Scientist: How does a nanobody grip a site where backbone hydrogen-bonding groups and greasy side chains lie among acidic ones? That is the problem posed by this conserved domain protein from the Bacillus cereus group.

The target sequence, possibly one domain of the protein, is: MKEVTIREFIKGVNDKKNLRVILENDFLSMQSNKVLNLECRIGKIVINDWEVNIKNCKILTVEKEYIITDDYSNTKLIVYPSV

The starting nanobody is: QVQLVESGGGLVQAGGSLRLSCAVSGRTSSVKILGWFRQAPGKEREFVAGIQIEEDTIYVADSAKGRFTISRDNAKNSVYLQMDSLKPEDTALYYCAASLTGYFLSFYRASPDTYWGQGTQVTVSS

Co-folded model of the target and the binder:
Amino acid sequence: MKEVTIREFIKGVNDKKNLRVILENDFLSMQSNKVLNLECRIGKIVINDWEVNIKNCKILTVEKEYIITDDYSNTKLIVYPSV
Amino acid sequence: QVQLVESGGGLVQAGGSLRLSCAVSGRTSSVKILGWFRQAPGKEREFVAGIQIEEDTIYVADSAKGRFTISRDNAKNSVYLQMDSLKPEDTALYYCAASLTGYFLSFYRASPDTYWGQGTQVTVSS
């Protein structure tokens, strides 16, 4: 696993098609097979209608996947390309 | 107007399985979220699982993660909840629900614009 910056993450996914997302926190899990919107805003990542606070997050990459964790909110986000 | 009719509830032993079905009729093309809630006696109604249709996105409550699977059949305008590894704490009245607005957090909170079925009872004995 390699840690990456938010800018490296956005660059790595910006031109990808058919992104998939898994999100888990204390309340629910979410799995999206069609990412219609992915943005980096100040202090957050937006995936469709979800906002993930990234102030205390860590972004790891392995085998073309991105793993974003925020221990403060117990949130884990996995962003990966579809086949 | 959207109408929702649940079926498939019943009595099952702990560790068993049930499959709930919800038939959706009326303005079905306007439905943006379909899902399941449950209410146990003396408790608040709580989200179980949902599908955001356009976004092809599935949500599952933490209490149901790994045990319950939501799925949808477009041809039949139906949504299903496969419940496996059932526990006594899963005992509740299960409601099918629909949103025409499409905002998941409002749906998750059971906002006033949510459409509801009549509910189907699931009872899990130890």

Colleague: Every structure and outcome here is a computed view of the interface, not a laboratory measurement. Numbering is sequential along each chain, with no antibody scheme.

At the start, binder D56, I58, V60 and D62 pair backbone to backbone with target N33, Q31, S29 and F27, respectively. Binder Y59, F104, L105 and Y108 cover a patch formed by target L28, M30 and W50, while binder K65 forms a salt bridge with target E24. Each trial is compared with the baseline, the best design so far.

Scientist: What does D56→Y do in CDR2?

Colleague: It underperforms in silico. Binder D56 rests against target N33 and pairs with its backbone. A bulky ring may disturb that arrangement, but the variant has no reliable pose to inspect. Aspartate stays.

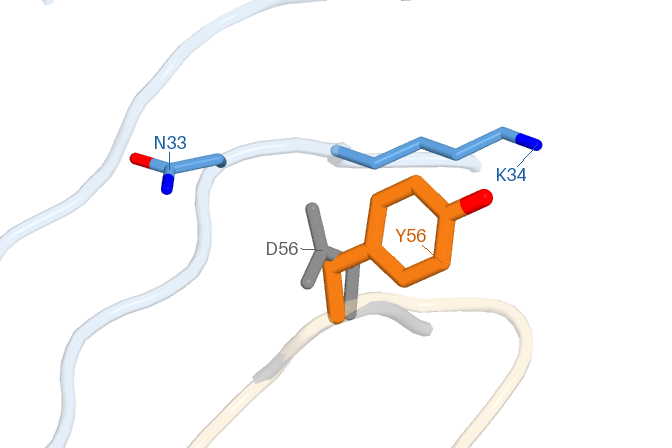
D56→Y beside target N33 and K34, with the old side chain gray, the new one orange and target residues blue. In every panel, a dashed line is a polar contact in that particular model; some don't hold up in repeat predictions, and the text doesn't count them.

Scientist: And T57→Y, next door?

Colleague: Predicted affinity is far lower. Binder T57 sits against target M30 and S32 and hydrogen-bonds to the latter. With tyrosine, no convincing complex emerges, perhaps because the ring is too large for threonine's place.

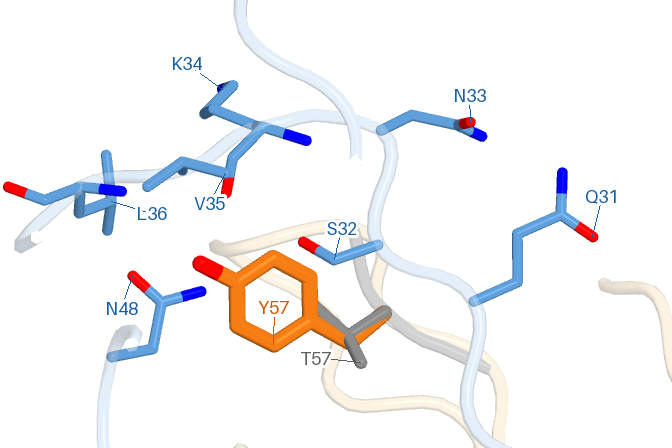
T57→Y, overlaid on the earlier pose, near target S32, L36 and N48.

Scientist: What about Y103→G in CDR3?

Colleague: It outperforms the baseline in silico and is carried forward. Both residues only graze target D49, so contacts don't explain the gain. Glycine might let the loop settle more comfortably.

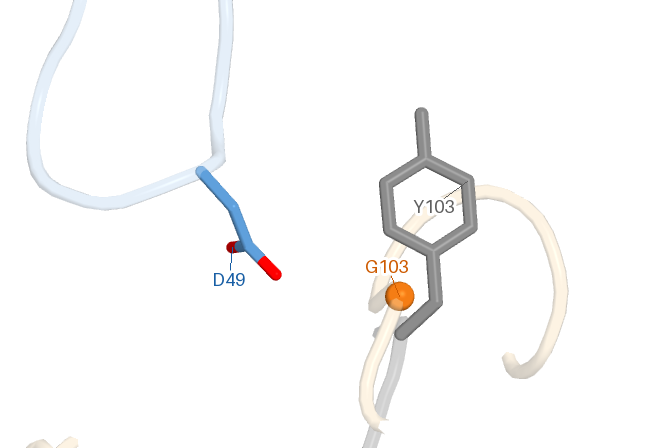
Y103→G beside target D49.

Scientist: How does T57→W fare?

Colleague: It is predicted to be very harmful. The nanobody can no longer be placed with confidence. Tryptophan is larger still than tyrosine, again suggesting limited room where threonine meets target M30 and S32.

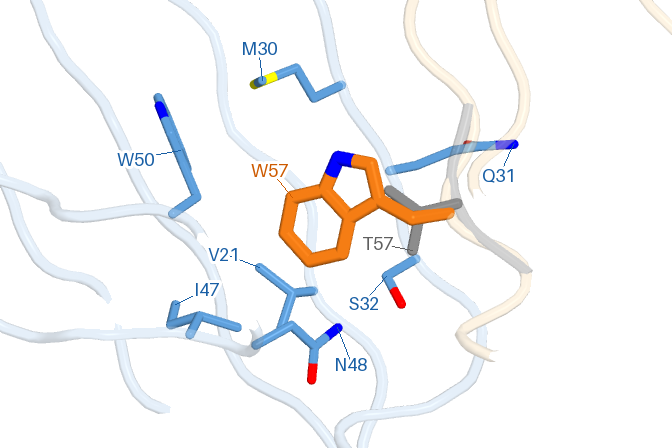
T57→W among target M30, S32, I47 and W50.

Scientist: What happens with E55→F in CDR2?

Colleague: Predicted affinity is about the same, so the baseline stands. Like glutamate, phenylalanine hydrogen-bonds through its backbone to target S32 and lies against target L36 and N48, and it also reaches target D49. Binder D56 gains a hydrogen bond to target N33, but binder Q52 loses its bond to target D49 and binder E54 leaves target L36. These shifts may cancel out.

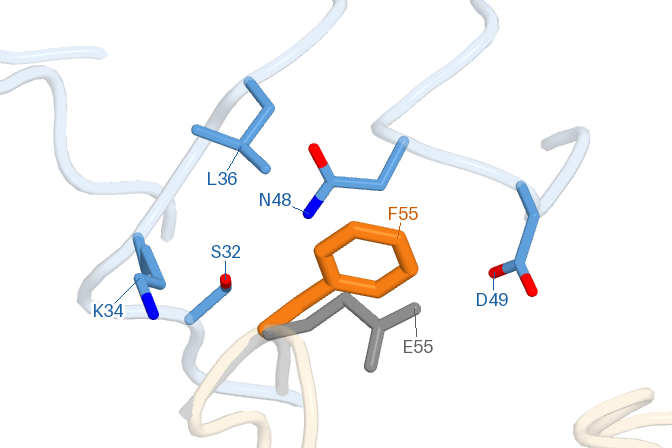
E55→F near target S32, L36, N48 and D49.

Scientist: And L105→G in CDR3?

Colleague: This change is predicted to be helpful and joins Y103→G in the baseline. By now the leucine only brushes target W50, and glycine makes no lasting contact. Little packing is sacrificed, and the benefit may come from loop freedom.

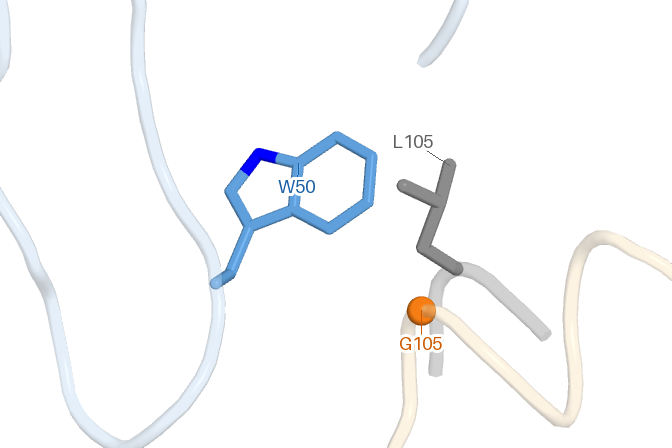
L105→G beside target W50.

Scientist: What of E55→D/Y59→T/G102→D together?

Colleague: The combination underperforms badly in silico, with no dependable pose. Threonine could leave a gap where binder Y59 covers target M30 and W50. The shorter acid at binder 55 may miss target L36 and N48, and binder 102, which skims target D49, acquires a like charge. None can be blamed individually.

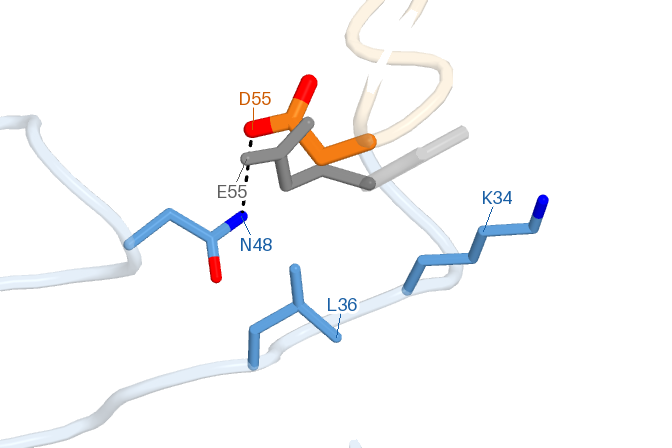
E55→D near target K34, L36 and N48.

Scientist: What does T57→E give?

Colleague: Much lower predicted affinity, and an uncertain placement. Glutamate brings length and charge to the spot beside target M30 and S32. Taken with the two aromatics, this suggests that the position suits a compact, neutral side chain.

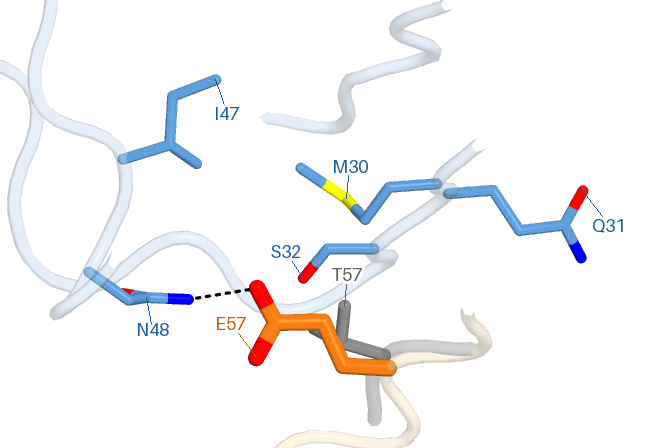
T57→E near target M30, Q31 and S32.

Scientist: How does E55→F do on the present baseline?

Colleague: Predicted affinity is higher, and the change is kept. The backbone bond to target S32 persists, while packing shifts from target L36 and N48 to N48 and D49. Binder E54 again leaves target L36, but this time binder Q52 loses no bond, and the backbone of binder G103 gains one to target D49. Only L105→G distinguishes this from the earlier trial, so the ring's value appears to depend on CDR3.

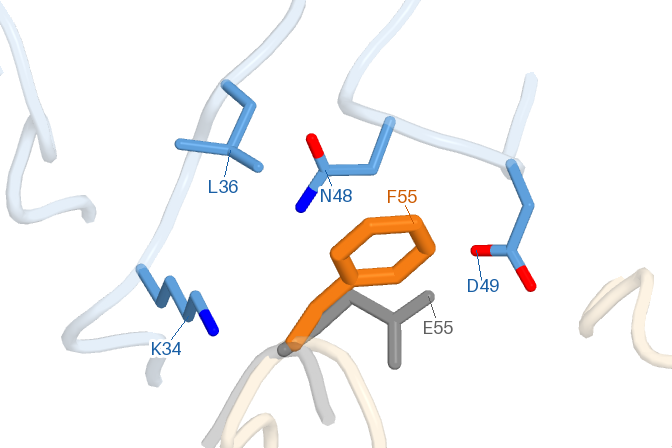
E55→F beside target L36, N48 and D49.

Scientist: And D56→Y/G103→Y/F104→K?

Colleague: That set is predicted to be highly harmful and yields no trustworthy complex. In the baseline, binder D56 lightly touches target Q31 through K34, binder G103 bonds to target D49, and binder F104 rests on target L28 and W50. Lysine seems ill suited to that greasy patch, but both tyrosines are also disfavored in earlier comparisons, so the cause may be shared.

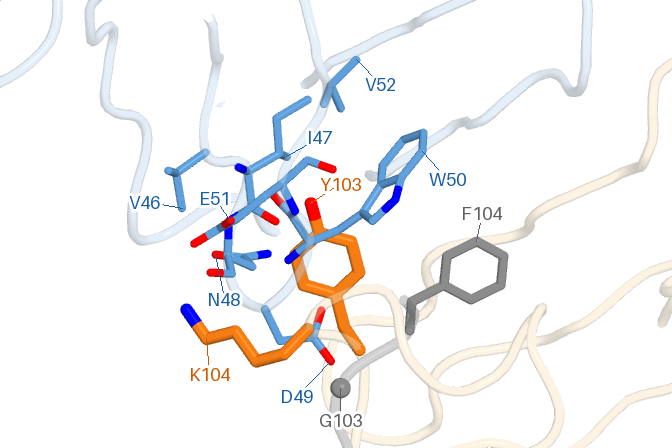
G103→Y/F104→K, overlaid on the earlier pose, near target N48, D49 and W50.

Scientist: What about A110→G, further along CDR3?

Colleague: It underperforms severely in silico. Binder A110 has no persistent target contact, yet the variant lacks a reliable pose. The contacts offer no explanation, though alanine may support the loop's shape.

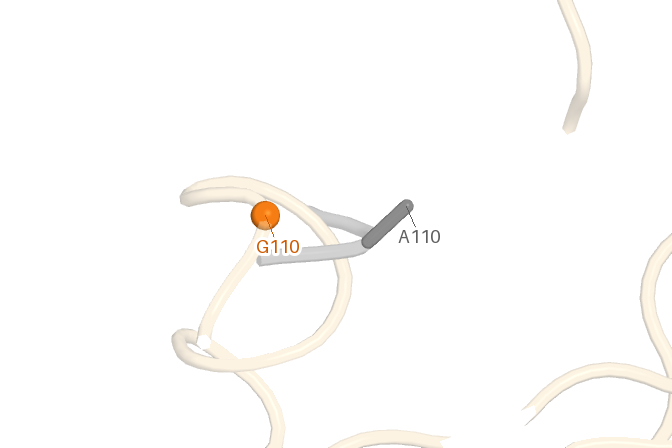
A110→G, overlaid on the earlier pose, with no target residue close enough to draw.

Scientist: And its neighbor, S111→G?

Colleague: That is predicted to be harmless, but brings no gain and is not kept. Neither residue holds a steady contact with the target.

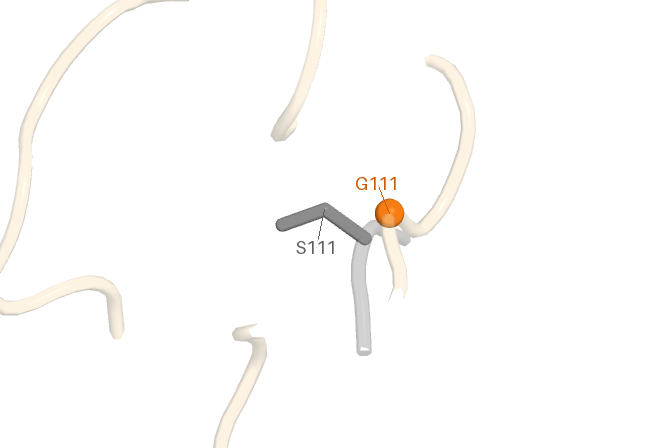
S111→G, with no target residue near enough to show.

Scientist: How does Q52→K/F104→Y/G105→W turn out?

Colleague: Predicted affinity is far lower, and the binding arrangement is unresolved. Binder Q52, in CDR2, touches and hydrogen-bonds to target D49, so lysine might seem a natural partner. However, the set also adds a hydroxyl to the ring lying on target L28 and W50, and great bulk where glycine just grazes W50. Their effects can't be separated.

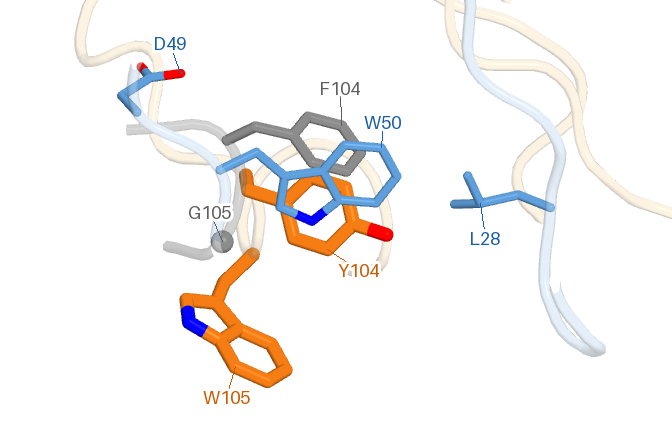
F104→Y/G105→W near target L28, D49 and W50.

Scientist: What comes of Q52→D/T101→N/T114→I?

Colleague: It outperforms the baseline in silico, and all three changes are carried forward. Binder 52 trades its hydrogen bond with target D49 for a like charge close by. Binder E54 now also lies near that acid, and binder G103 loses its bond to it. However, binder K32 in CDR1 gains a salt bridge to target D49, which may outweigh those costs. CDR3 positions 101 and 114 have no steady target contact before or after, and no single change can take the credit.

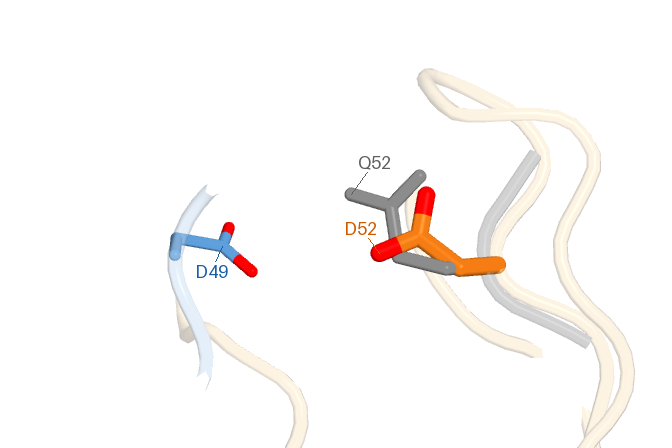
Q52→D beside target D49.

Scientist: And F55→E/G105→L/P112→E?

Colleague: Together they are predicted to be very harmful. Binder E55 lies against target L36 and N48 and hydrogen-bonds to N48, but puts another negative charge near target D49. Binder L105 now rests on target W50 and binder K65 on target S29, while binder 112 stays out of contact. Binder K32 loses its salt bridge, and binder E54 no longer sits by target D49. The lost bridge may matter, as may removing proline from CDR3.

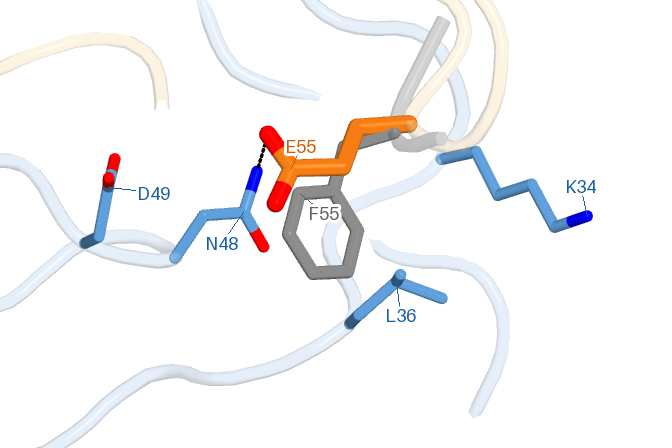
F55→E near target L36, N48 and D49.

Scientist: What does F104→I do alone?

Colleague: It underperforms by a wide margin in silico. Phenylalanine spans target L28 and W50, whereas isoleucine reaches only W50. Binder Y108 also loses target L28, and binder K32 and F55 lose their contacts with target D49. Being hydrophobic seems insufficient here, and the ring may organize its surroundings.

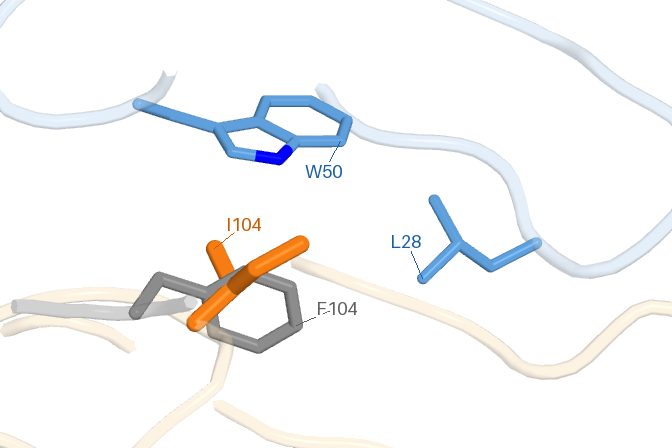
F104→I beside target L28 and W50.

Scientist: How about I58→L in CDR2?

Colleague: Predicted affinity is essentially unchanged, so isoleucine stays. Both residues pair with the backbone of target Q31, a main-chain bond that a similar side chain need not disturb.

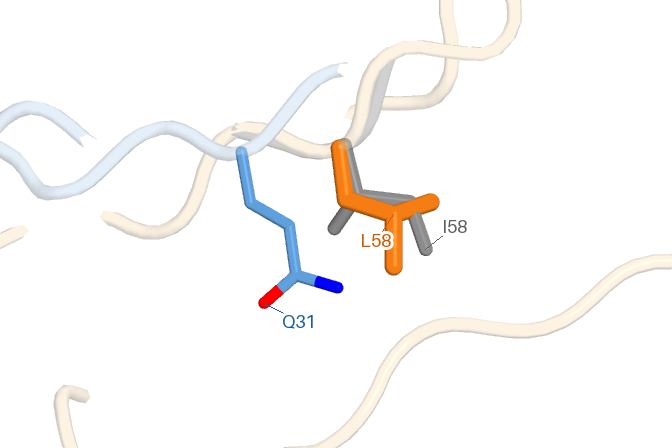
I58→L beside target Q31.

Scientist: What does D56→Y do on this baseline?

Colleague: It is predicted to be strongly harmful. Tyrosine leans on target K34, but the backbone bond to target N33 disappears. Binder E54 also ceases to lie near target D49. Neither the new packing nor that relief of like charges appears to repay the lost pairing.

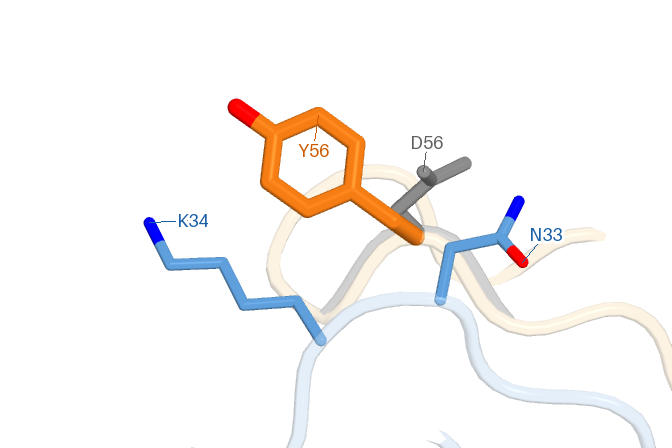
D56→Y near target N33 and K34.

Scientist: And F104→Q?

Colleague: Predicted affinity is much lower, with no credible pose. A polar amide is probably a poor substitute for a flat, nonpolar ring against target L28 and W50.

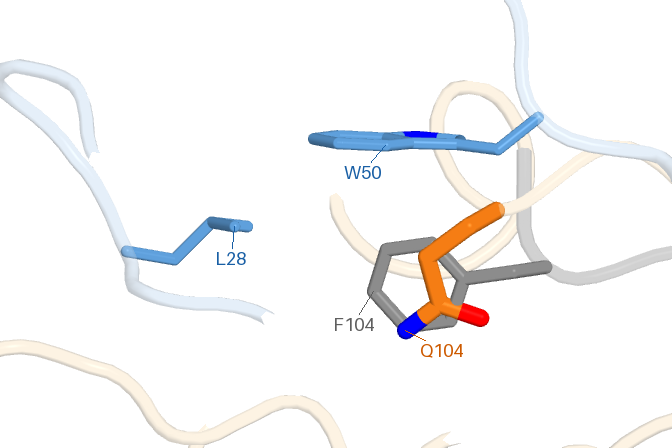
F104→Q near target L28 and W50.

Scientist: Which design is best overall?

Colleague: The one carrying Q52→D/E55→F/T101→N/Y103→G/L105→G/T114→I. It far outperforms the start in silico, and its interface is confidently predicted.

Its sequence is: QVQLVESGGGLVQAGGSLRLSCAVSGRTSSVKILGWFRQAPGKEREFVAGIDIEFDTIYVADSAKGRFTISRDNAKNSVYLQMDSLKPEDTALYYCAASLNGGFGSFYRASPDIYWGQGTQVTVSS

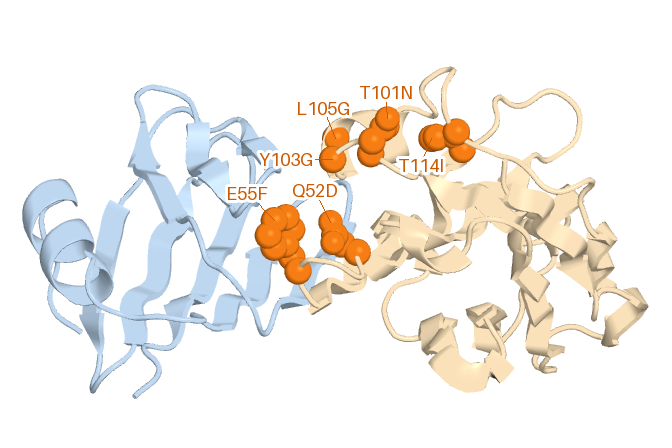
The whole final complex, with the target pale blue, the binder pale orange and side chains that differ from the start as orange spheres.

Scientist: So what does this target want from a binder?

Colleague: The predictions favor backbone pairing from binder D56, I58, V60 and D62 along target F27 to N33, with small, polar binder T57 against target M30 and S32. Aromatic binder Y59, F104 and Y108 cover target L28, M30 and W50, and the evidence is clearest for phenylalanine at 104. Binder K32 and K65 meet target D49 and E24 in the best model, though neither lysine is varied.

Within the binder, the predictions also favor glycine at 103 and 105 and, with both present, phenylalanine at 55. D52, N101 and I114 are supported only as a group, while leucine at 58 and glycine at 111 are tolerated. The changes predicted to be worth avoiding are tyrosine at 56, large aromatics or glutamate at 57, isoleucine or glutamine at 104, and glycine at 110.